Nanobody mutations against a Gp49-like protein

The surface this nanobody covers is formed by helices and a strand near the N-terminus of its target, a Gp49-like PF05973 family protein from Eubacteriales. It mixes nonpolar side chains with polar and charged ones.

Target sequence: MYNIYFYKDKDGKEPVAEYIIGLSDKKDKDSRIKLNKIRDYIKVLSEYGTKAGEPYLKHLDGDIWELRPLRDRILFVGWKNGSFVLLHQFMKKTQKTPKREIEKAKRELSDLIERGMNYE

Starting binder sequence: QVQLVESGGGLVQAGGSLRLSCAASGRTSSIAQTAWFRQAPGKEREFVAAVRSDGGTRYADSVKGRFTISRDNAKNTVFLQMNSLKPEDTAVYYCAASLLDLSFVPSSYFAYWGQGTQVTVSS

Here is the predicted structure of the unmutated complex.
Amino acid sequence: MYNIYFYKDKDGKEPVAEYIIGLSDKKDKDSRIKLNKIRDYIKVLSEYGTKAGEPYLKHLDGDIWELRPLRDRILFVGWKNGSFVLLHQFMKKTQKTPKREIEKAKRELSDLIERGMNYE
Amino acid sequence: QVQLVESGGGLVQAGGSLRLSCAASGRTSSIAQTAWFRQAPGKEREFVAAVRSDGGTRYADSVKGRFTISRDNAKNTVFLQMNSLKPEDTAVYYCAASLLDLSFVPSSYFAYWGQGTQVTVSS
């Protein structure tokens, strides 16, 4: 089992958690399906780690991985003590993950390292 | 984004009953499951019971048949009915909520916590 944490930036924002909350506030069928898939894929990550493989997740570059629930992409990294940190979400528009999203995830990882985030 | 407040704790004799309440406020539609944990002095915090937003429930073996978790959707409140209380049920009881409905419920999966309410069961 792997602990799952939400990245919190220096302003206190948690991009993945805020996305989940936003979906839960909507009452339409598509939002409910997205939310269920995201929760299911996070559960797979928690149970199997990166060994889950495709179609659940994929390695991108360096330390950066992505979860692949439907058209949502959640970039994440391995962290201390058998854990993962979910960095941010974006919607898939092309087959390859845009370079800007990978670079954003690398900046988020650098922020985690620099601030020495303490997850309990 | 979510605040939890426990109430209903107190002192009770063995064999008695208490009902704990956990009132949630803020962005409560985001909650995928609510759980009760407890911690006795000198012991690790342990899972007691959980209810999912779809109504599914789970219980620790030590409380099955004695405790019932339930939810009042209209008031965003989760209850723990504790019957046939034993001295070993003495602990601080914490309400916790998660954005995730993970099958395994370690305390680390819960993002929101109340401050706890003391339950003391005397012999």

All structures and binding changes here come from a computer model that evaluates predicted interfaces, not from measurement. Residues are numbered sequentially along each chain, rather than by an antibody scheme.

At the start, the binder's CDR1 loop meets target I21, S24, D25 and R39. In CDR3, L99, L100 and L102 together cover target F6, A17, I21, I42, K43 and S46, while F104, S108 and Y109 reach the target's first residues. Each round mutates the reference, meaning the best design so far, and is compared with it.

Round 1. Problem: What does S103R, in CDR3, do to the starting design? Solution: Predicted binding is about the same, so the reference stays. Serine only grazes target K43 and E47, whereas arginine rests against target M1 and forms a salt bridge with E47. The charges are complementary, but the cost of ordering and desolvating a long side chain may cancel the benefit.

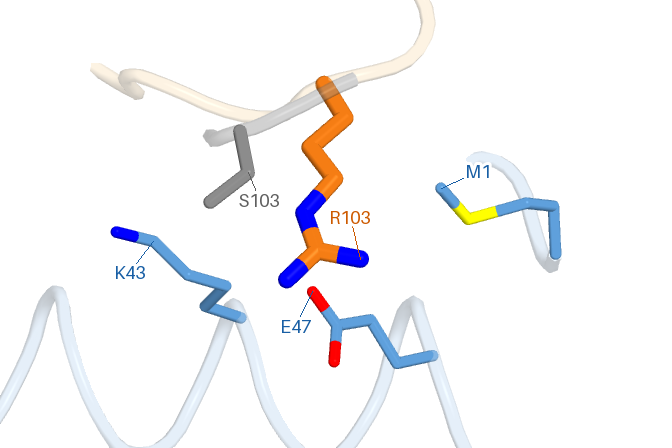
S103R is shown with the old side chain in gray, the new one in orange, and target M1, K43 and E47 in blue. Here and below, any dashes link polar atoms that lie close in one sampled model; a bond that most other predictions lack is treated as absent in the text.

Round 2. Problem: How does the CDR1 mutation I31V fare? Solution: Predicted affinity is essentially unchanged, and the mutation is not kept. Both side chains merely brush target R39, so removing one carbon probably matters little. Elsewhere, binder S103 and S108 gain hydrogen bonds to target E47 and Y5, while binder Y109 loses its packing against target N3.

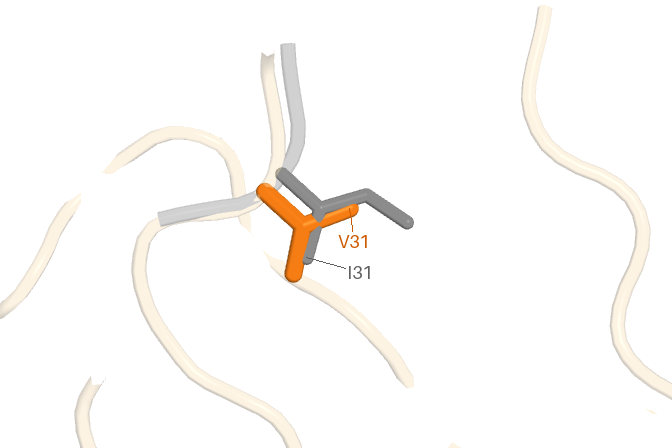
I31V is shown with no target residue near enough to draw.

Round 3. Problem: What follows from S30N/L102P, spanning CDR1 and CDR3? Solution: The variant is a poorer predicted binder and is dropped. In the reference, S30 lies against target I21 and makes backbone hydrogen bonds to S24 and R39, while binder L102 leans on target K43 and S46. The variant cannot be placed reliably, so its contacts are unknown. Proline may remove packing and constrain the loop, but either mutation could be responsible.

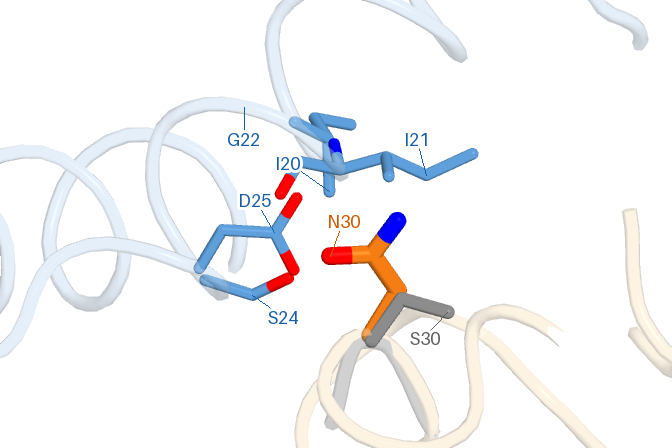
S30N is overlaid on the earlier design's pose, beside target I20, I21, G22, S24 and D25.

Round 4. Problem: How does R27N/L99Q, also in CDR1 and CDR3, compare? Solution: Predicted binding is weaker, and the reference stands. Binder R27 touches target I21 and forms a salt bridge with D25; binder L99 sits against target F6, A17 and I21. The new pose is uncertain. A polar amide plausibly suits that nonpolar patch less well than leucine, though its effect cannot be separated from the loss of arginine.

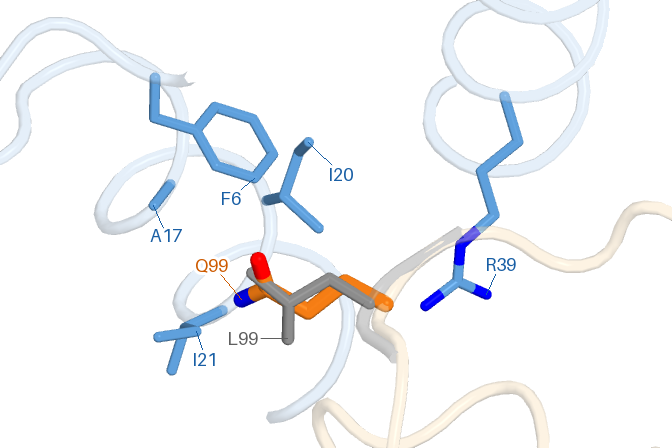
L99Q is overlaid on the earlier design's pose, among target F6, A17, I20, I21 and R39.

Round 5. Problem: What is the effect of Y109K in CDR3? Solution: It is predicted to improve binding and enters the reference. Tyrosine lies against target N3 and hydrogen-bonds to S46 and the backbone of Y2. Lysine instead lies along target Y5, and binder S103 gains a hydrogen bond to target E47. A flexible chain may fit beside the strand more easily than a rigid ring, even at the price of tyrosine's hydrogen bonds.

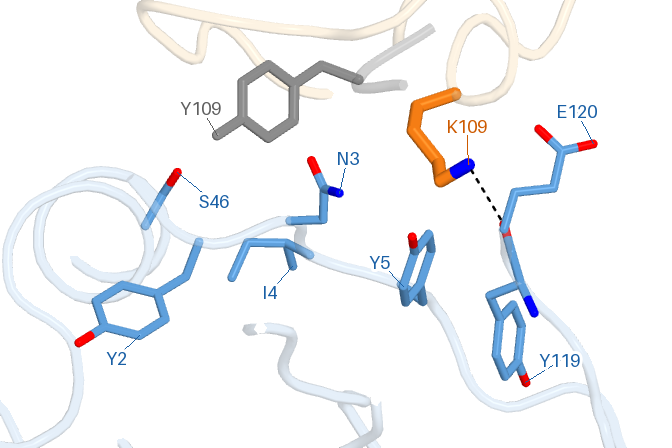
Y109K appears with target Y2, N3, I4, Y5, S46, Y119 and E120.

Round 6. Problem: What happens with R27Y/I31V, both in CDR1? Solution: Predicted affinity is much lower, and neither mutation is kept. Binder R27 contacts target I21 and pairs with D25, while binder I31 hardly reaches target R39. No dependable pose emerges for the variant. Since I31V alone is neutral in the starting design, suspicion falls on the tyrosine, which cannot reproduce the salt bridge.

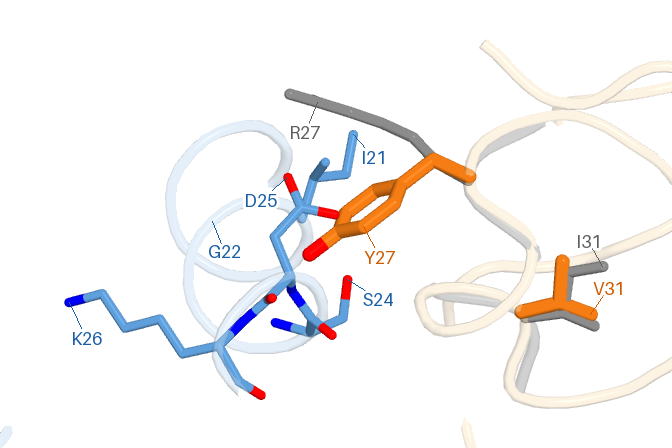
R27Y/I31V is overlaid on the earlier design's pose, near target I21, G22, S24, D25 and K26.

Round 7. Problem: How does S30T/S108N, replacing a serine in both CDR1 and CDR3, fare? Solution: It is a far poorer predicted binder and is discarded. Binder S30 makes a backbone hydrogen bond to target R39, and binder S108 skims target E120. The variant's contacts cannot be assigned with confidence. Threonine's branch might disturb the CDR1 backbone, but the pair does not isolate a cause.

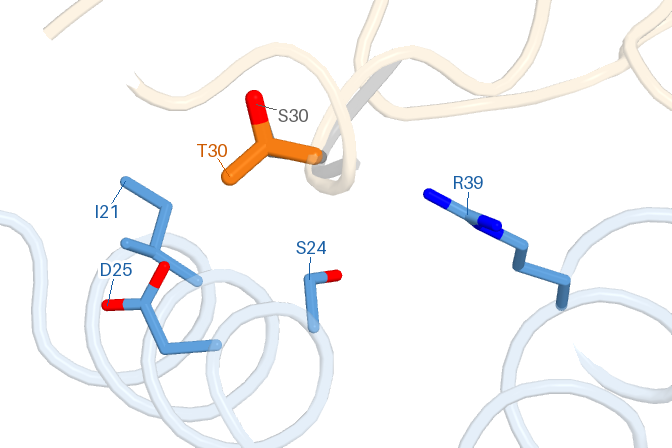
S30T appears with target I21, S24, D25 and R39.

Round 8. Problem: What does S108Q, in CDR3, do on its own? Solution: Predicted binding is stronger, and Q108 joins K109 in the reference. Serine has only a glancing contact with target E120, and glutamine an equally faint one with target I4. Glutamine offers a longer polar reach, but these contacts do not explain the gain.

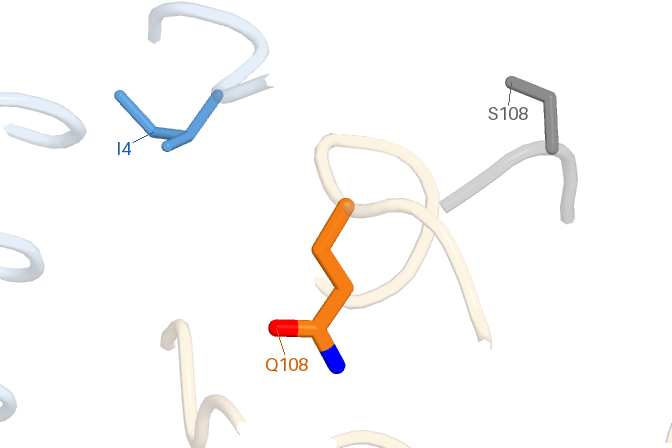
S108Q appears beside target I4, with the old binder overlaid on the new pose.

Round 9. Problem: What results from R27A/L102F, in CDR1 and CDR3? Solution: The pair is predicted to impair binding greatly, so the reference holds. Binder R27 forms its salt bridge with target D25, and binder L102 nestles among target I4, I42, K43 and S46. The variant has no trustworthy placement. Alanine removes the charge and phenylalanine may crowd the leucine's site; either or both could matter.

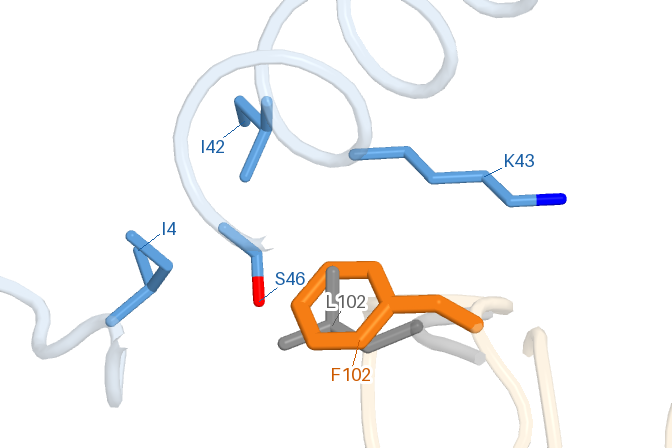
L102F appears among target I4, I42, K43 and S46.

Round 10. Problem: How does R27N/A111F, in the same two loops, compare? Solution: This is a better predicted binder, and both mutations carry forward. Asparagine trades the salt bridge with target D25 for a hydrogen bond to target K27. Alanine has no lasting target contact, but phenylalanine settles onto target A17, I20 and I21, a nonpolar helix face that should suit an aromatic ring. The pose shifts: binder Q1 and S30 gain contacts with target D25 and S24, while binder S29, A32 and L99 lose contacts with target S24, R39 and A17, respectively. This round alone cannot divide the credit.

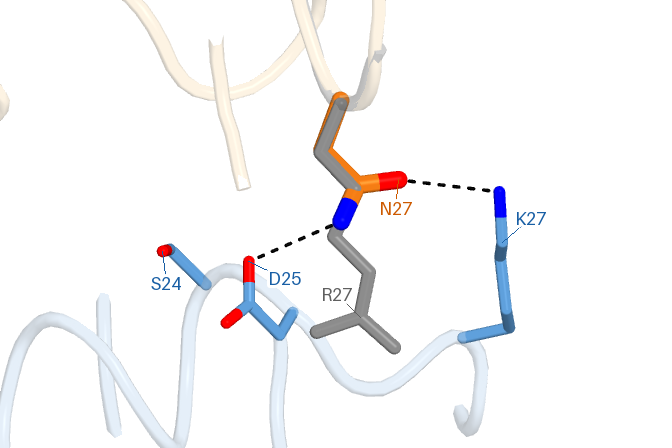
R27N appears with target S24, D25 and K27, with the old binder overlaid on the new pose.

Round 11. Problem: What happens when F111A restores the original CDR3 alanine? Solution: Predicted binding is far weaker, so F111 stays. The ring covering target A17, I20 and I21 is gone, and the pose becomes uncertain. This single mutation shows that the design carrying N27 depends on F111, probably because a methyl group cannot bury that nonpolar surface.

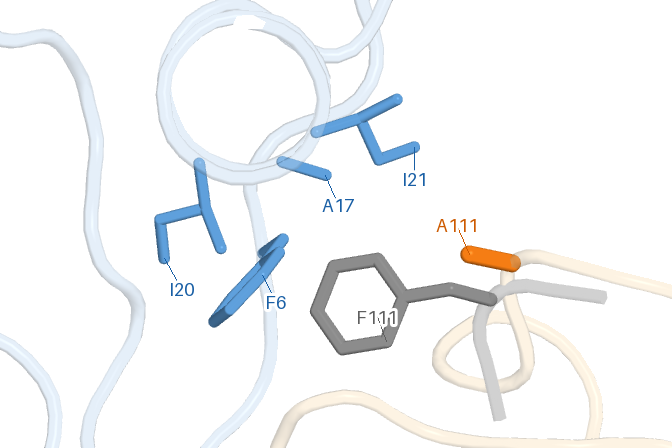
F111A appears with target F6, A17, I20 and I21.

Round 12. Problem: What is the effect of I31Y/Y112M, in CDR1 and CDR3? Solution: Predicted affinity is lower, and the pair is set aside. Position 31 goes from no stable contact to grazing target R39, while position 112 loses its light touch on target I21, S24 and D25. As the pose moves, binder A32 gains target R39, and binder F104 gains target I42 and a backbone hydrogen bond with I4. Binder Q1 and S30, however, release target D25 and S24, which may outweigh those gains.

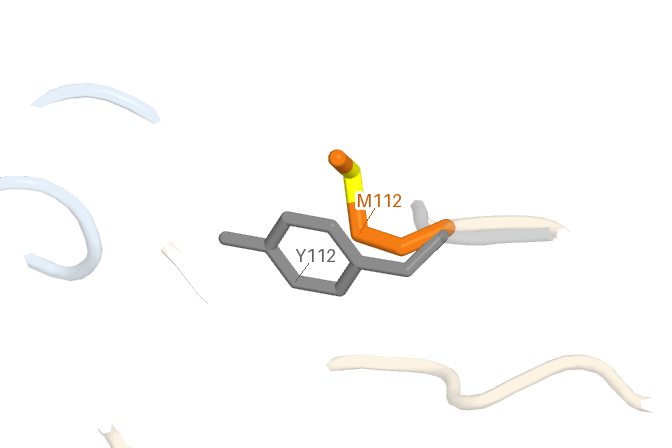
Y112M is shown with the old binder overlaid on the new pose and no target residue close enough to draw.

Round 13. Problem: How does L102A/P106D, within CDR3, fare? Solution: It is predicted to impair binding and is not adopted. Leucine contacts target I4, I42 and K43, whereas alanine retains only K43. Proline has no persistent contact, and aspartate just reaches target Y5. Lost nonpolar packing is a likely cause, although replacing proline could also loosen the loop.

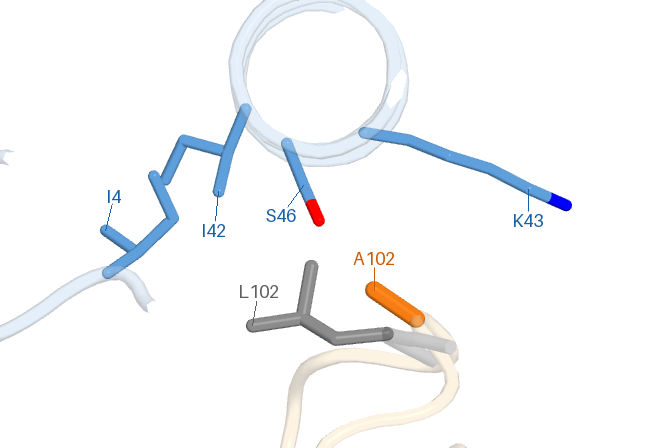
L102A appears among target I4, I42, K43 and S46.

Round 14. Problem: What does the CDR3 pair S103E/S107Q do? Solution: Predicted binding is much weaker, leaving the reference in place. Position 103 brushes target M1 either way. Binder S107 rests on target N3 and hydrogen-bonds to it, but glutamine holds no steady contact. Binder L100 also loses its packing against target R39 and I42, as does binder F111 against target I20. Losing N3, or bringing a negative charge near target E47, may unsettle the loop.

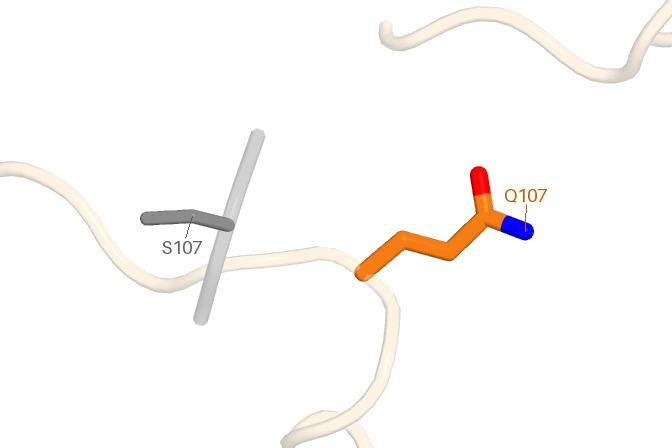
S107Q is shown with the old binder overlaid on the new pose and no target residue within drawing range.

Round 15. Problem: What follows from N27L in CDR1? Solution: Predicted affinity is about level, and N27 remains. Leucine replaces the hydrogen bond to target K27 with packing against target D25 and K27, while binder S30 loses its hydrogen bond to the backbone of target S24. In this design, position 27 appears to accept either kind of contact.

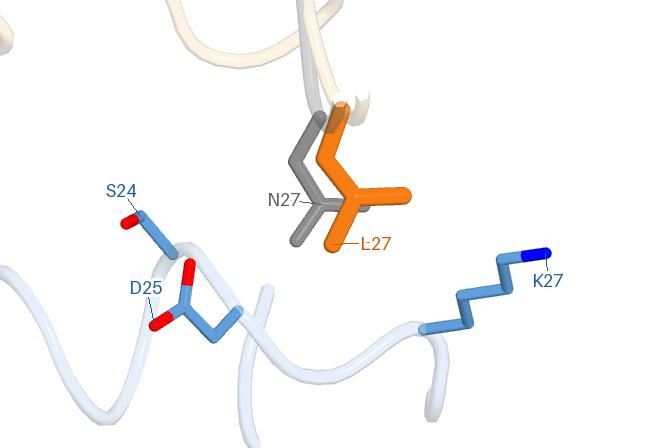
N27L appears with target S24, D25 and K27.

Round 16. Problem: How does A32L/S103P, in CDR1 and CDR3, compare? Solution: Predicted affinity is higher, and both mutations enter the reference. Leucine reaches target R39, where alanine has no steady contact, and proline sits against target M1, which serine only grazes. Binder S30 loses its packing and hydrogen bond with target S24. Added packing against methionine and arginine's hydrocarbon stem may explain the gain, as may a stiffer loop, but neither mutation is tested alone.

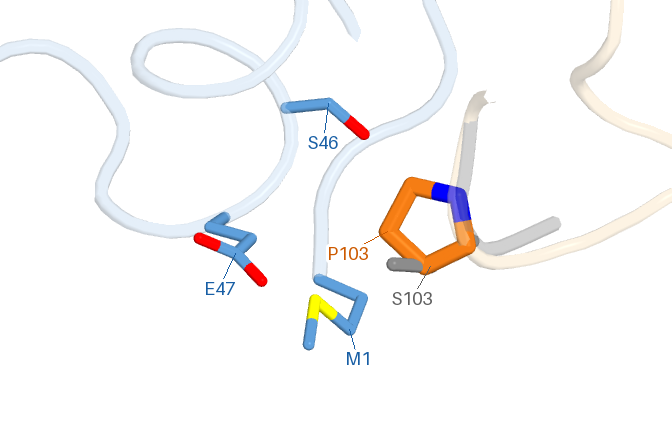
S103P appears with target M1, S46 and E47.

Round 17. Problem: What is the effect of F104I in CDR3? Solution: The variant is a comparable predicted binder, so F104 is retained. Phenylalanine lies against target M1, while isoleucine makes no lasting contact, and binder L100 loses its packing against target I42. These particular contacts seem to contribute little here.

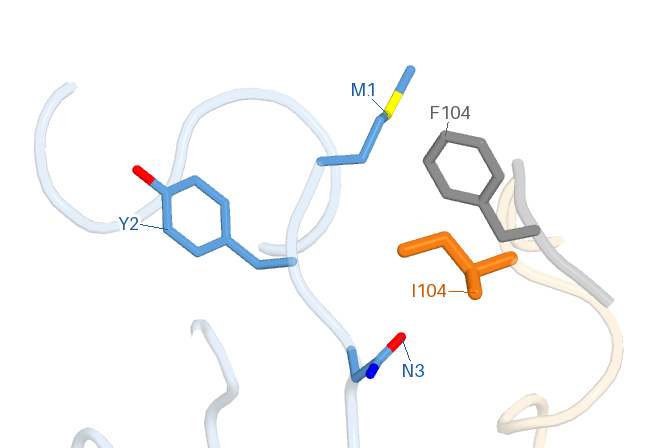
F104I appears with target M1, Y2 and N3.

Round 18. Problem: What results from L32Q/P103Y, in CDR1 and CDR3? Solution: Predicted binding hardly changes, and the reference stays. Glutamine lies against target R39 as leucine does. Tyrosine gives up proline's contact with target M1, while binder S30 regains its hydrogen bond to the backbone of target S24. Reach may matter more than polarity at position 32, though opposing effects could be cancelling.

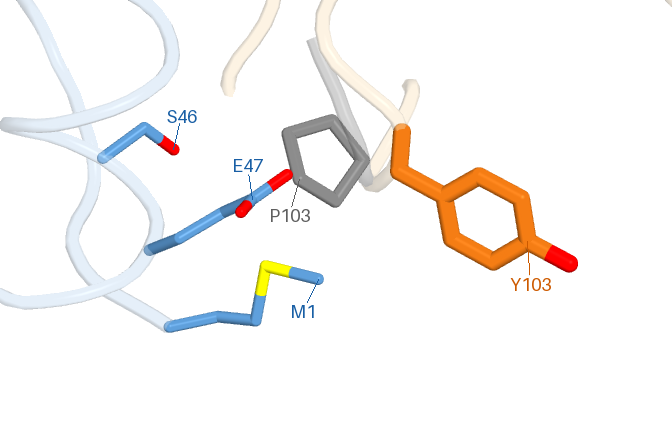
P103Y appears with target M1, S46 and E47.

The best design overall is the reference from round 16, carrying R27N/A32L/S103P/S108Q/Y109K/A111F. It is a far better predicted binder than the start, and its interface is modelled with confidence.

Final binder sequence: QVQLVESGGGLVQAGGSLRLSCAASGNTSSILQTAWFRQAPGKEREFVAAVRSDGGTRYADSVKGRFTISRDNAKNTVFLQMNSLKPEDTAVYYCAASLLDLPFVPSQKFFYWGQGTQVTVSS

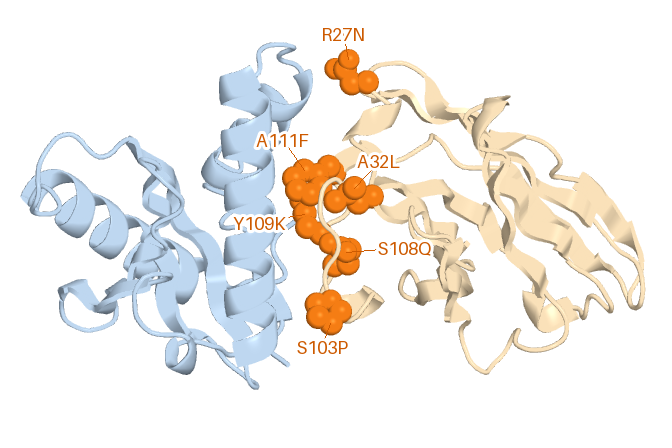
The final complex shows the target in pale blue and the binder in pale orange, with side chains that differ from the start as orange spheres.

Against this target, the predictions favor a CDR3 that covers the nonpolar surface of the helices and strand. The clearest case is a large nonpolar side chain, phenylalanine, at binder position 111, over target A17, I20 and I21. Binder leucines complete the patch: L99 on target I20, I21 and S24, L100 on target F6, R39 and I42, and L102 on target I4, I42 and K43. Beside the strand, flexible polar side chains are favored: glutamine at 108, for unclear reasons, and lysine at 109, which in the final model lies against target F6 and forms a salt bridge with E14.

Around this core, the favored design keeps small serines at binder positions 30 and 107, next to target R39 and N3, and a side chain at 32 long enough to reach target R39. Positions 103 and 104 allow some variety, and 27 accepts asparagine or leucine with F111 present. The predictions argue most directly against shrinking F111. On the less certain evidence of paired mutations, they also discourage removing R27 when F111 is absent, making position 99 polar, replacing L102 with proline, alanine or phenylalanine, enlarging S30 or S107, placing an acid at 103, and combining I31Y with Y112M.